Researcher: How can a small binder cover exposed hydrophobic side chains while accommodating the polar and acidic groups among them? That is the problem at this site on a bacterial clan AA aspartic protease.

Target sequence: MANNVYLVCWESHDYFGIGVQIQNLAGDVYSASETLIQLDTGYSGELLIPELIFESLQLDTWELPISLPTYGSTITGESFSFRQAPVKIIIPKINKEYYATAQTFNGCTRLLIGRAFLRHFKVILDWQGKQTCLMVPKT

Starting minibinder, 67 residues: RPYRVKLFTLDELRAADVRVLFHVVIDPEDGISYSPARLTYEGKTYIAFIFVKRGDVYIRAVPLDDQ

Computed backbone of the complex, before any changes:
Amino acid sequence: MANNVYLVCWESHDYFGIGVQIQNLAGDVYSASETLIQLDTGYSGELLIPELIFESLQLDTWELPISLPTYGSTITGESFSFRQAPVKIIIPKINKEYYATAQTFNGCTRLLIGRAFLRHFKVILDWQGKQTCLMVPKT
Amino acid sequence: RPYRVKLFTLDELRAADVRVLFHVVIDPEDGISYSPARLTYEGKTYIAFIFVKRGDVYIRAVPLDDQ
Repeated sequence: MANNVYLVCWESHDYFGIGVQIQNLAGDVYSASETLIQLDTGYSGELLIPELIFESLQLDTWELPISLPTYGSTITGESFSFRQAPVKIIIPKINKEYYATAQTFNGCTRLLIGRAFLRHFKVILDWQGKQTCLMVPKT
Repeated sequence: RPYRVKLFTLDELRAADVRVLFHVVIDPEDGISYSPARLTYEGKTYIAFIFVKRGDVYIRAVPLDDQ
């Protein structure tokens, strides 16, 4: 009997993550090779990126003209908003690409893949094997 | 170097050949959504961002492979 799925895995030393390339809509990439990006099920969005990456990809070119609250107010009652722009997320190991929304905010240094992006996959977090795997359907 | 941006008018969008890449609904109650798209207009191809808010349309585009 033939299996209709296979696993694609990355080594996970300090955190669970998958290797991706981040590309703006014009085709420019953040890095020529894949970047291992941490999965964070506590983040509800698709892709959270450092402000420096948002700027290096010139994502302000296609930035949404509205701001949304990020995760609430500061202790002093000040609020802040995500900056958002479309990107392409490429997973070279499975030769797939996905359109997604990237988010950042002033001073952001985090690089995370969130729940909204993970809905594309069945994900295996293998602590004993120190790996993160995606279940990929065979054609 | 910075991308060269063209702000499409609605009339130019209507004259363009539009291929929507994907569509995101941000707020259905307020009619807020966006659609990255590939546009062909006057023989040129653009990668564009079509943003809709309460029926108003804002189109920002970058030419691709302009030689």

Modeller: All structures and outcomes here are computed, not measured. Each design is compared with the best so far, which we call the template.

Researcher: Does L21K, in the binder's first strand, enhance binding?

Modeller: No, it greatly reduces predicted binding. Leu21 rests against target Tyr99, whereas the lysine design has no reliable pose. A charge probably suits that aromatic contact poorly.

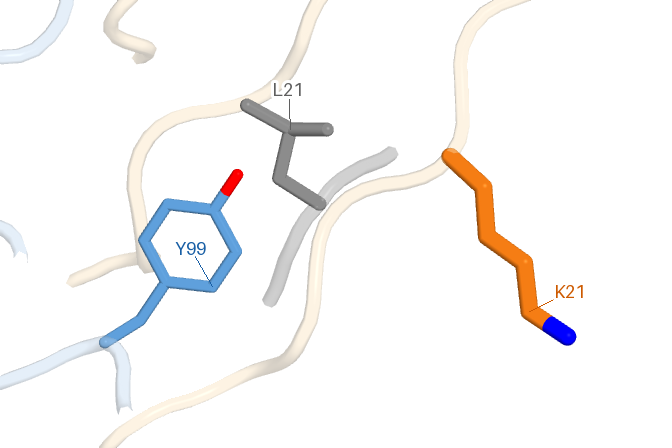
L21K is overlaid on the template's pose near target Tyr99, with the old side chain gray, the new one orange and target residues blue. The close-ups each come from a single predicted structure, whose polar contacts are dashed; only those that persist from model to model count as bonds in the text.

Researcher: Is the loop swap P2Q better, worse or the same?

Modeller: About the same in the prediction, so Pro2 stays. Both side chains only graze target Gln58, leaving little to gain or lose.

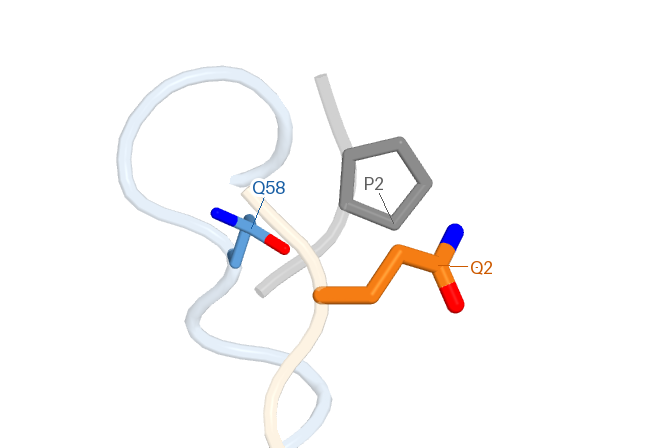
P2Q is shown beside target Gln58.

Researcher: Can Y3R in that loop, together with I47Q in strand three, be regarded as beneficial?

Modeller: No, the pair is predicted to be detrimental. Tyr3 hydrogen-bonds to target Asn24 and Asp28, and Ile47 lies against target Leu25, Ala26 and Trp62. The variant cannot be placed with confidence. Lost hydrophobic packing may matter, but this design cannot separate the swaps.

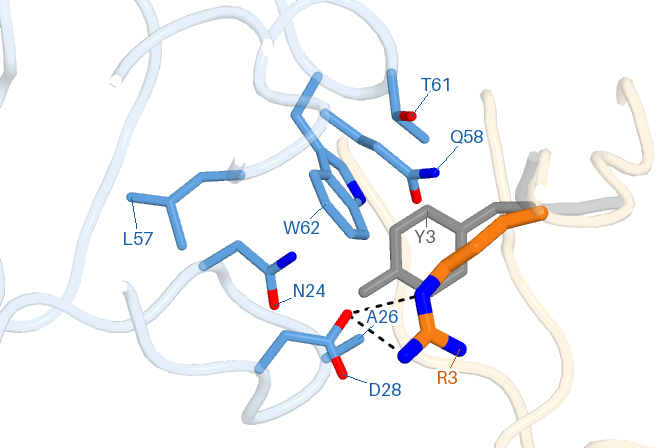
Y3R is shown among target residues including Asn24, Asp28 and Trp62.

Researcher: Do I26V and V62L, in strands one and four, make it bind better?

Modeller: No, modelled binding is worse. Ile26 meets target Leu64 and Ile66, and Val62 meets target Trp62. Both swaps remain hydrophobic, which suggests a shape problem, but the new pose is uncertain and either could be responsible.

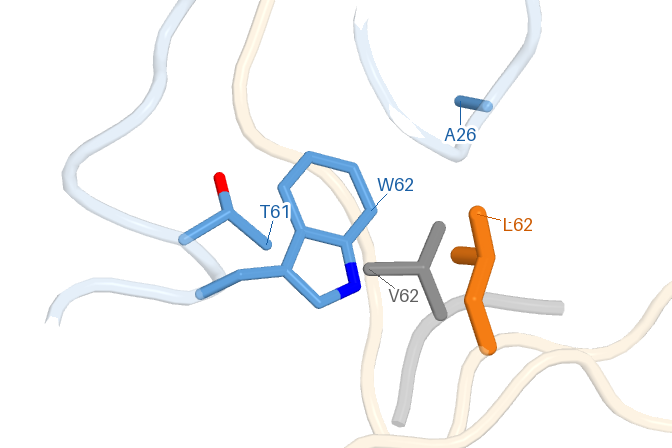
V62L is shown with target Ala26, Thr61 and Trp62.

Researcher: Does R60D, in strand four, enhance binding?

Modeller: No, predicted binding falls sharply, and no dependable pose emerges. Arg60 only brushes target Thr61 and Glu63, so its contacts hardly explain this. Aspartate might be repelled by that glutamate, or might destabilize the strand.

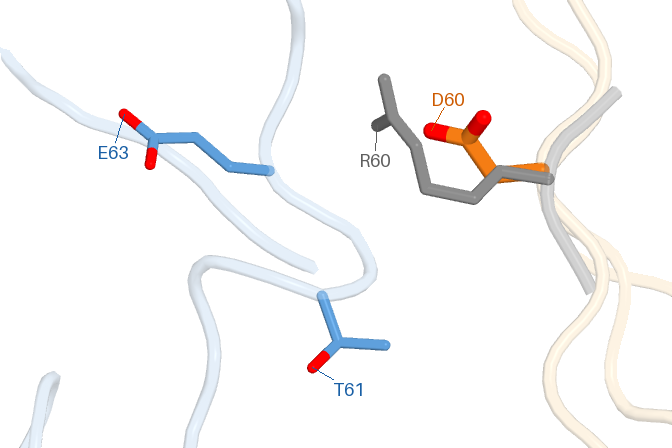
R60D is overlaid on the template's pose near target Thr61 and Glu63.

Researcher: How does A48I, in strand three, compare with the template?

Modeller: It is predicted to be far worse. Ala48 scarcely reaches target Leu25 and Trp62, and the variant's placement is unresolved. The contacts offer no clear cause, though extra bulk could disturb the binder's own packing.

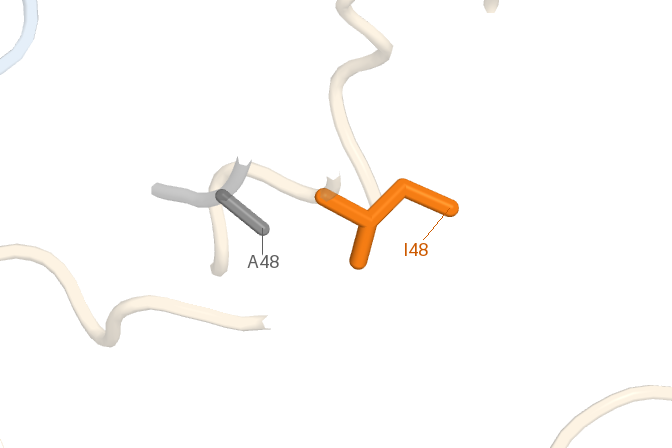
A48I is shown with no target residue near enough to draw.

Researcher: Is F49L, next along that strand, beneficial?

Modeller: Yes, the predicted benefit is large, and this becomes the template. Leu49 keeps phenylalanine's contacts with target Trp62, Leu64 and Pro86 but leaves Glu63. Elsewhere, binder Ile26 loses target Leu64, and binder Leu64 loses target Ala26. A smaller, more flexible hydrophobe may fit well enough to outweigh those losses.

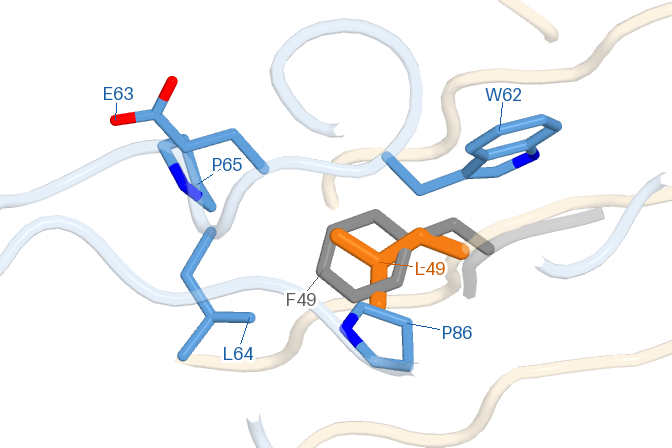
F49L is shown with target Trp62, Glu63, Leu64, Pro65 and Pro86.

Researcher: Does Y58E, in strand four, improve binding?

Modeller: No, computed binding stays about the same, and Tyr58 remains. Either residue lies against target Pro65, so that contact apparently needs no aromatic ring.

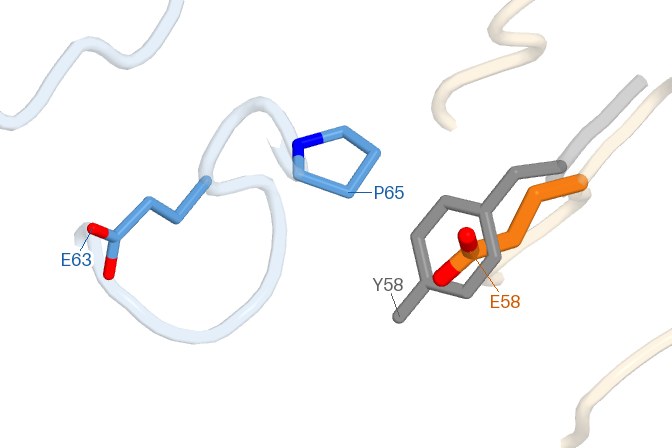
Y58E is shown near target Glu63 and Pro65.

Researcher: Does Y3R alone enhance binding?

Modeller: No, it reduces predicted binding. Arg3 forms a salt bridge with target Asp28 and still contacts Gln58 and Thr61, while binder Val62 gains target Thr61. But tyrosine's hydrogen bond to target Asn24 and its packing against Ala26 and Trp62 disappear. The charge pair seems insufficient to replace a ring that both packs and bonds.

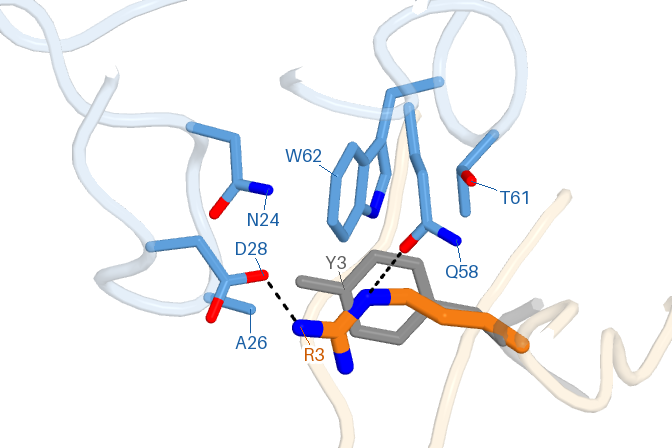
Y3R is shown with target Asn24, Ala26, Asp28, Gln58, Thr61 and Trp62.

Researcher: Is R1N, at the binder's amino terminus, better, worse or the same?

Modeller: Worse, by prediction. Arg1's backbone hydrogen bond to target Gln58 gives way to bonds from Asn1 to target Asp60 and Thr61, while binder Pro2 settles against Gln58. These contacts do not readily explain the decline.

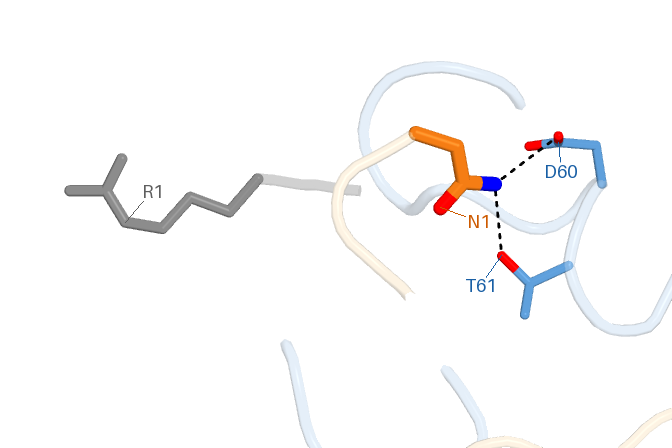
R1N is shown near target Asp60 and Thr61, with the old binder overlaid on the new pose.

Researcher: Can I47A, in strand three, be considered beneficial?

Modeller: Yes, it is predicted to help, and it joins Leu49 in the template. Ala47 gives up packing against target Trp62 but keeps the backbone hydrogen bond to it and the contact with target Leu25. Binder Arg38 now bonds to Leu25's backbone, and binder Leu64 regains target Ala26. A small side chain may let its neighbours approach more closely.

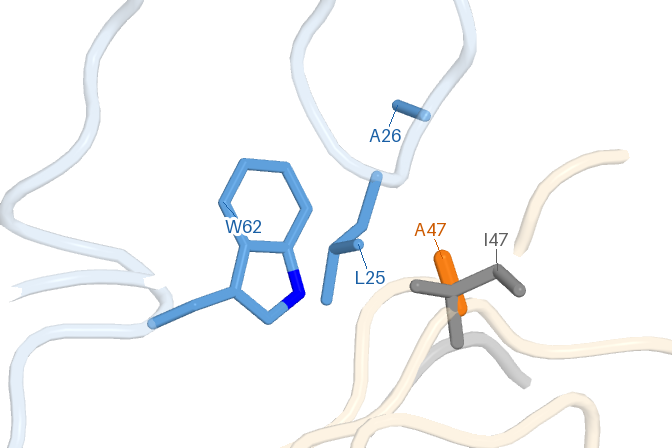
I47A is shown with target Leu25, Ala26 and Trp62.

Researcher: Does Y58Q make it bind better?

Modeller: No, expected binding is about the same, so the swap is not kept. In this template Tyr58 has no consistent target contact, and glutamine merely skims target Pro65, suggesting a peripheral position.

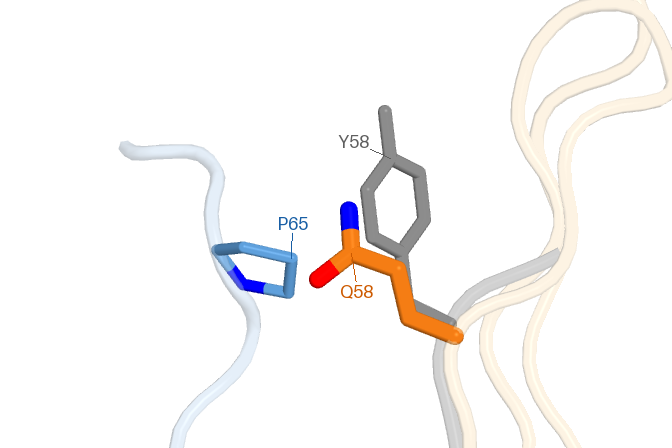
Y58Q is shown beside target Pro65.

Researcher: Does L49D enhance binding?

Modeller: No, it severely reduces modelled binding. Leu49 sits among target Trp62, Leu64 and Pro86, and aspartate yields no trustworthy pose. Burying a carboxylate among those hydrophobic groups is probably costly.

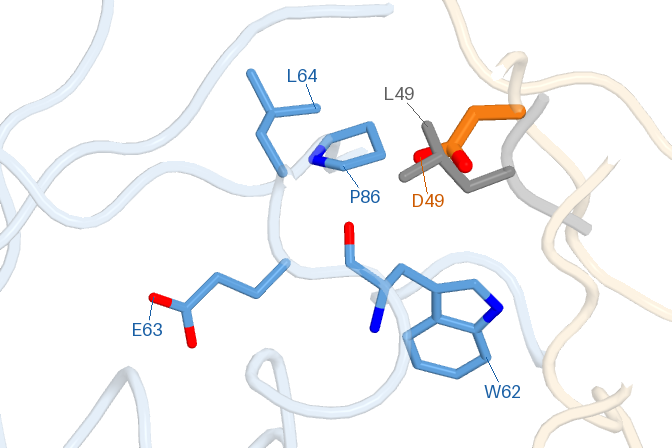
L49D is overlaid on the template's pose near target Trp62, Glu63, Leu64 and Pro86.

Researcher: And is L49V better or worse than the template, or the same?

Modeller: Worse in the prediction. Val49 retains target Trp62 but loses Leu64 and Pro86. Although hydrophobic, valine appears too short to span the patch.

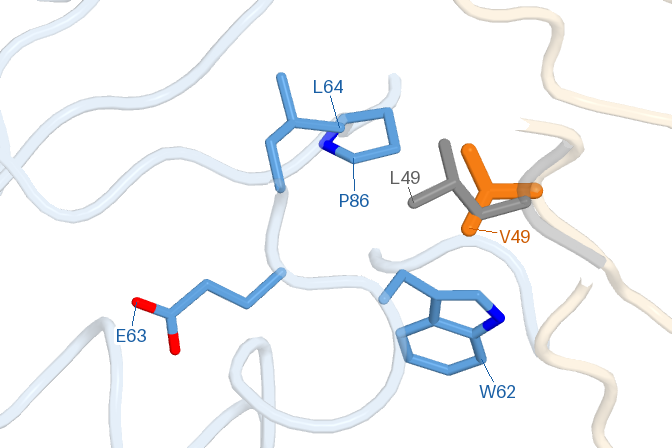
L49V is shown with target Trp62, Glu63, Leu64 and Pro86.

Researcher: Are F22H and P36V together, in strands one and two, beneficial?

Modeller: Yes, predicted binding improves, and both enter the template. His22 keeps target Tyr99 but drops phenylalanine's contact with target Pro86. Val36 retains proline's contacts with target Leu25 and Pro86 and adds Tyr99, while binder Arg38 loses its bond to Leu25. Valine generally suits strands better than proline, but neither swap can be credited alone.

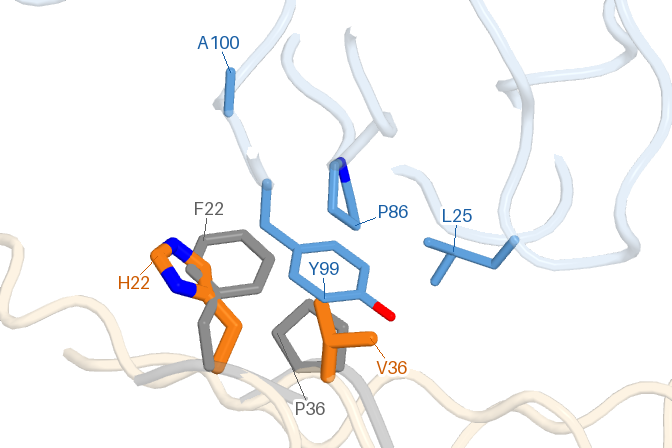
P36V and F22H are shown with target Leu25, Pro86, Tyr99 and Ala100.

Researcher: Does L64Y, in the binder's terminal loop, strengthen binding?

Modeller: No, computed binding hardly changes, so leucine stays. Both residues touch target Ala26, and the larger ring finds no new partner. Binder Arg60 loses a hydrogen bond to the backbone of target Thr61, with no evident net cost.

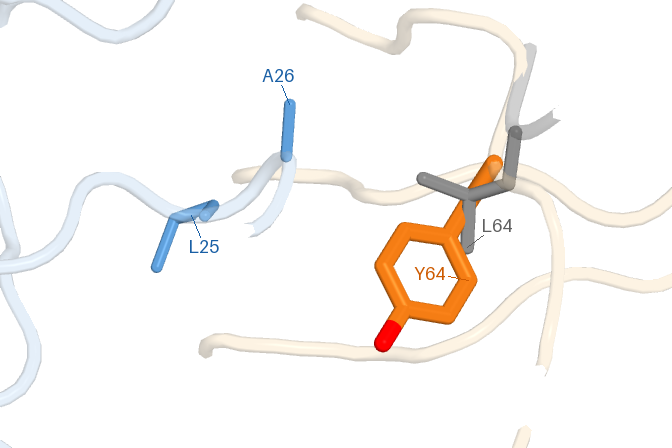
Binder L64Y is shown near target Leu25 and Ala26.

Researcher: Does A47Y enhance binding?

Modeller: No, it lowers predicted binding. Tyr47 preserves the contact with target Leu25 and the backbone bond to target Trp62, but binder Leu64 loses target Ala26. As with isoleucine, bulk here may hold neighbouring residues away.

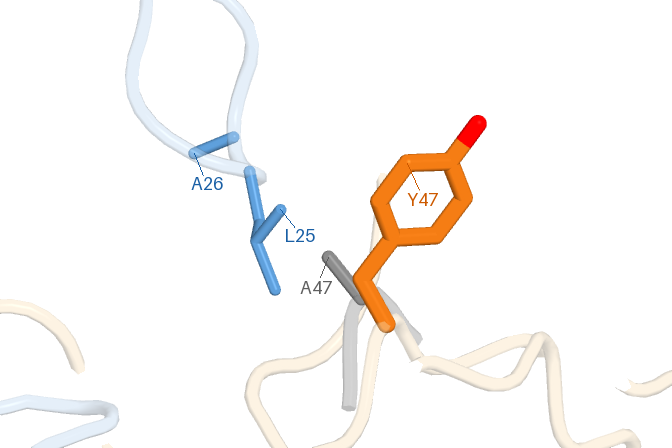
A47Y is shown beside target Leu25 and Ala26.

Researcher: How does Y34I, in strand two, compare?

Modeller: It is predicted to be worse. Tyr34 lies against target Leu64 and Pro86 and hydrogen-bonds to target Thr101. Isoleucine keeps only the Leu64 contact, so both the ring's reach and its hydroxyl probably contribute.

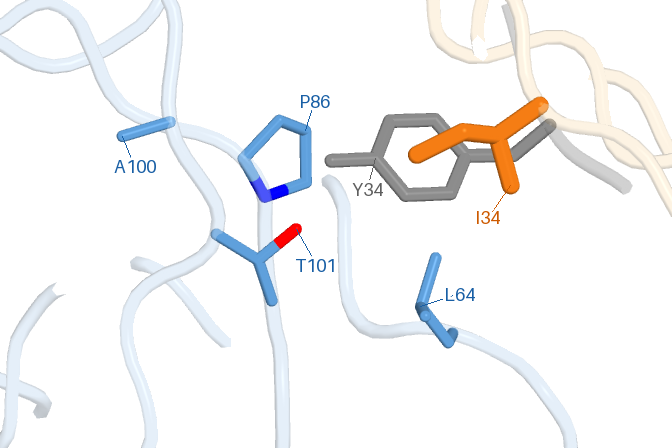
Y34I is shown with target Leu64, Pro86, Ala100 and Thr101.

Researcher: Which design ranks highest overall?

Modeller: The one carrying F22H, P36V, I47A and F49L. It is predicted to bind far better than the start, with a confidently modelled interface.

Final sequence: RPYRVKLFTLDELRAADVRVLHHVVIDPEDGISYSVARLTYEGKTYAALIFVKRGDVYIRAVPLDDQ

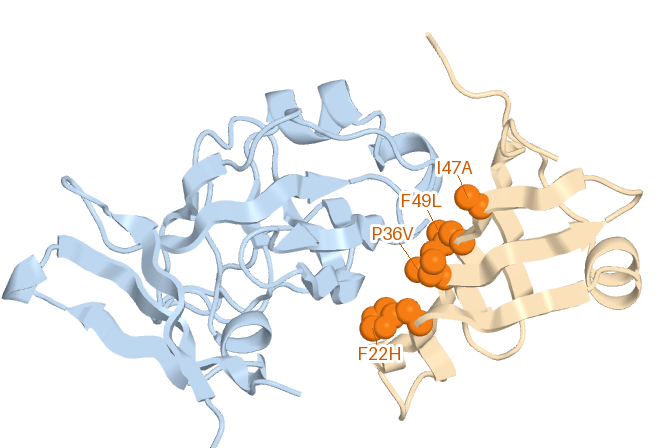
The final complex shows the target in pale blue and the binder in pale orange, with side chains that differ from the start as orange spheres.

Researcher: What does this target want from a binder?

Modeller: The predictions favor hydrophobic side chains of closely matched size. Binder Leu49 spans target Trp62, Leu64 and Pro86, while a small Ala47 sits against target Leu25. His22 and Val36, favored as a pair, join Leu21 around target Tyr99. Tyrosines at binder positions 3 and 34 supply both packing and hydrogen bonds, and the arginines at 1 and 60 are preferred to the replacements tried.

Binder positions 2, 58 and 64 appear more tolerant. The predictions argue against lysine at 21, arginine at 3, aspartate at 49 or 60, extra bulk at 47 or 48, and a residue at 49 as large as phenylalanine or as short as valine.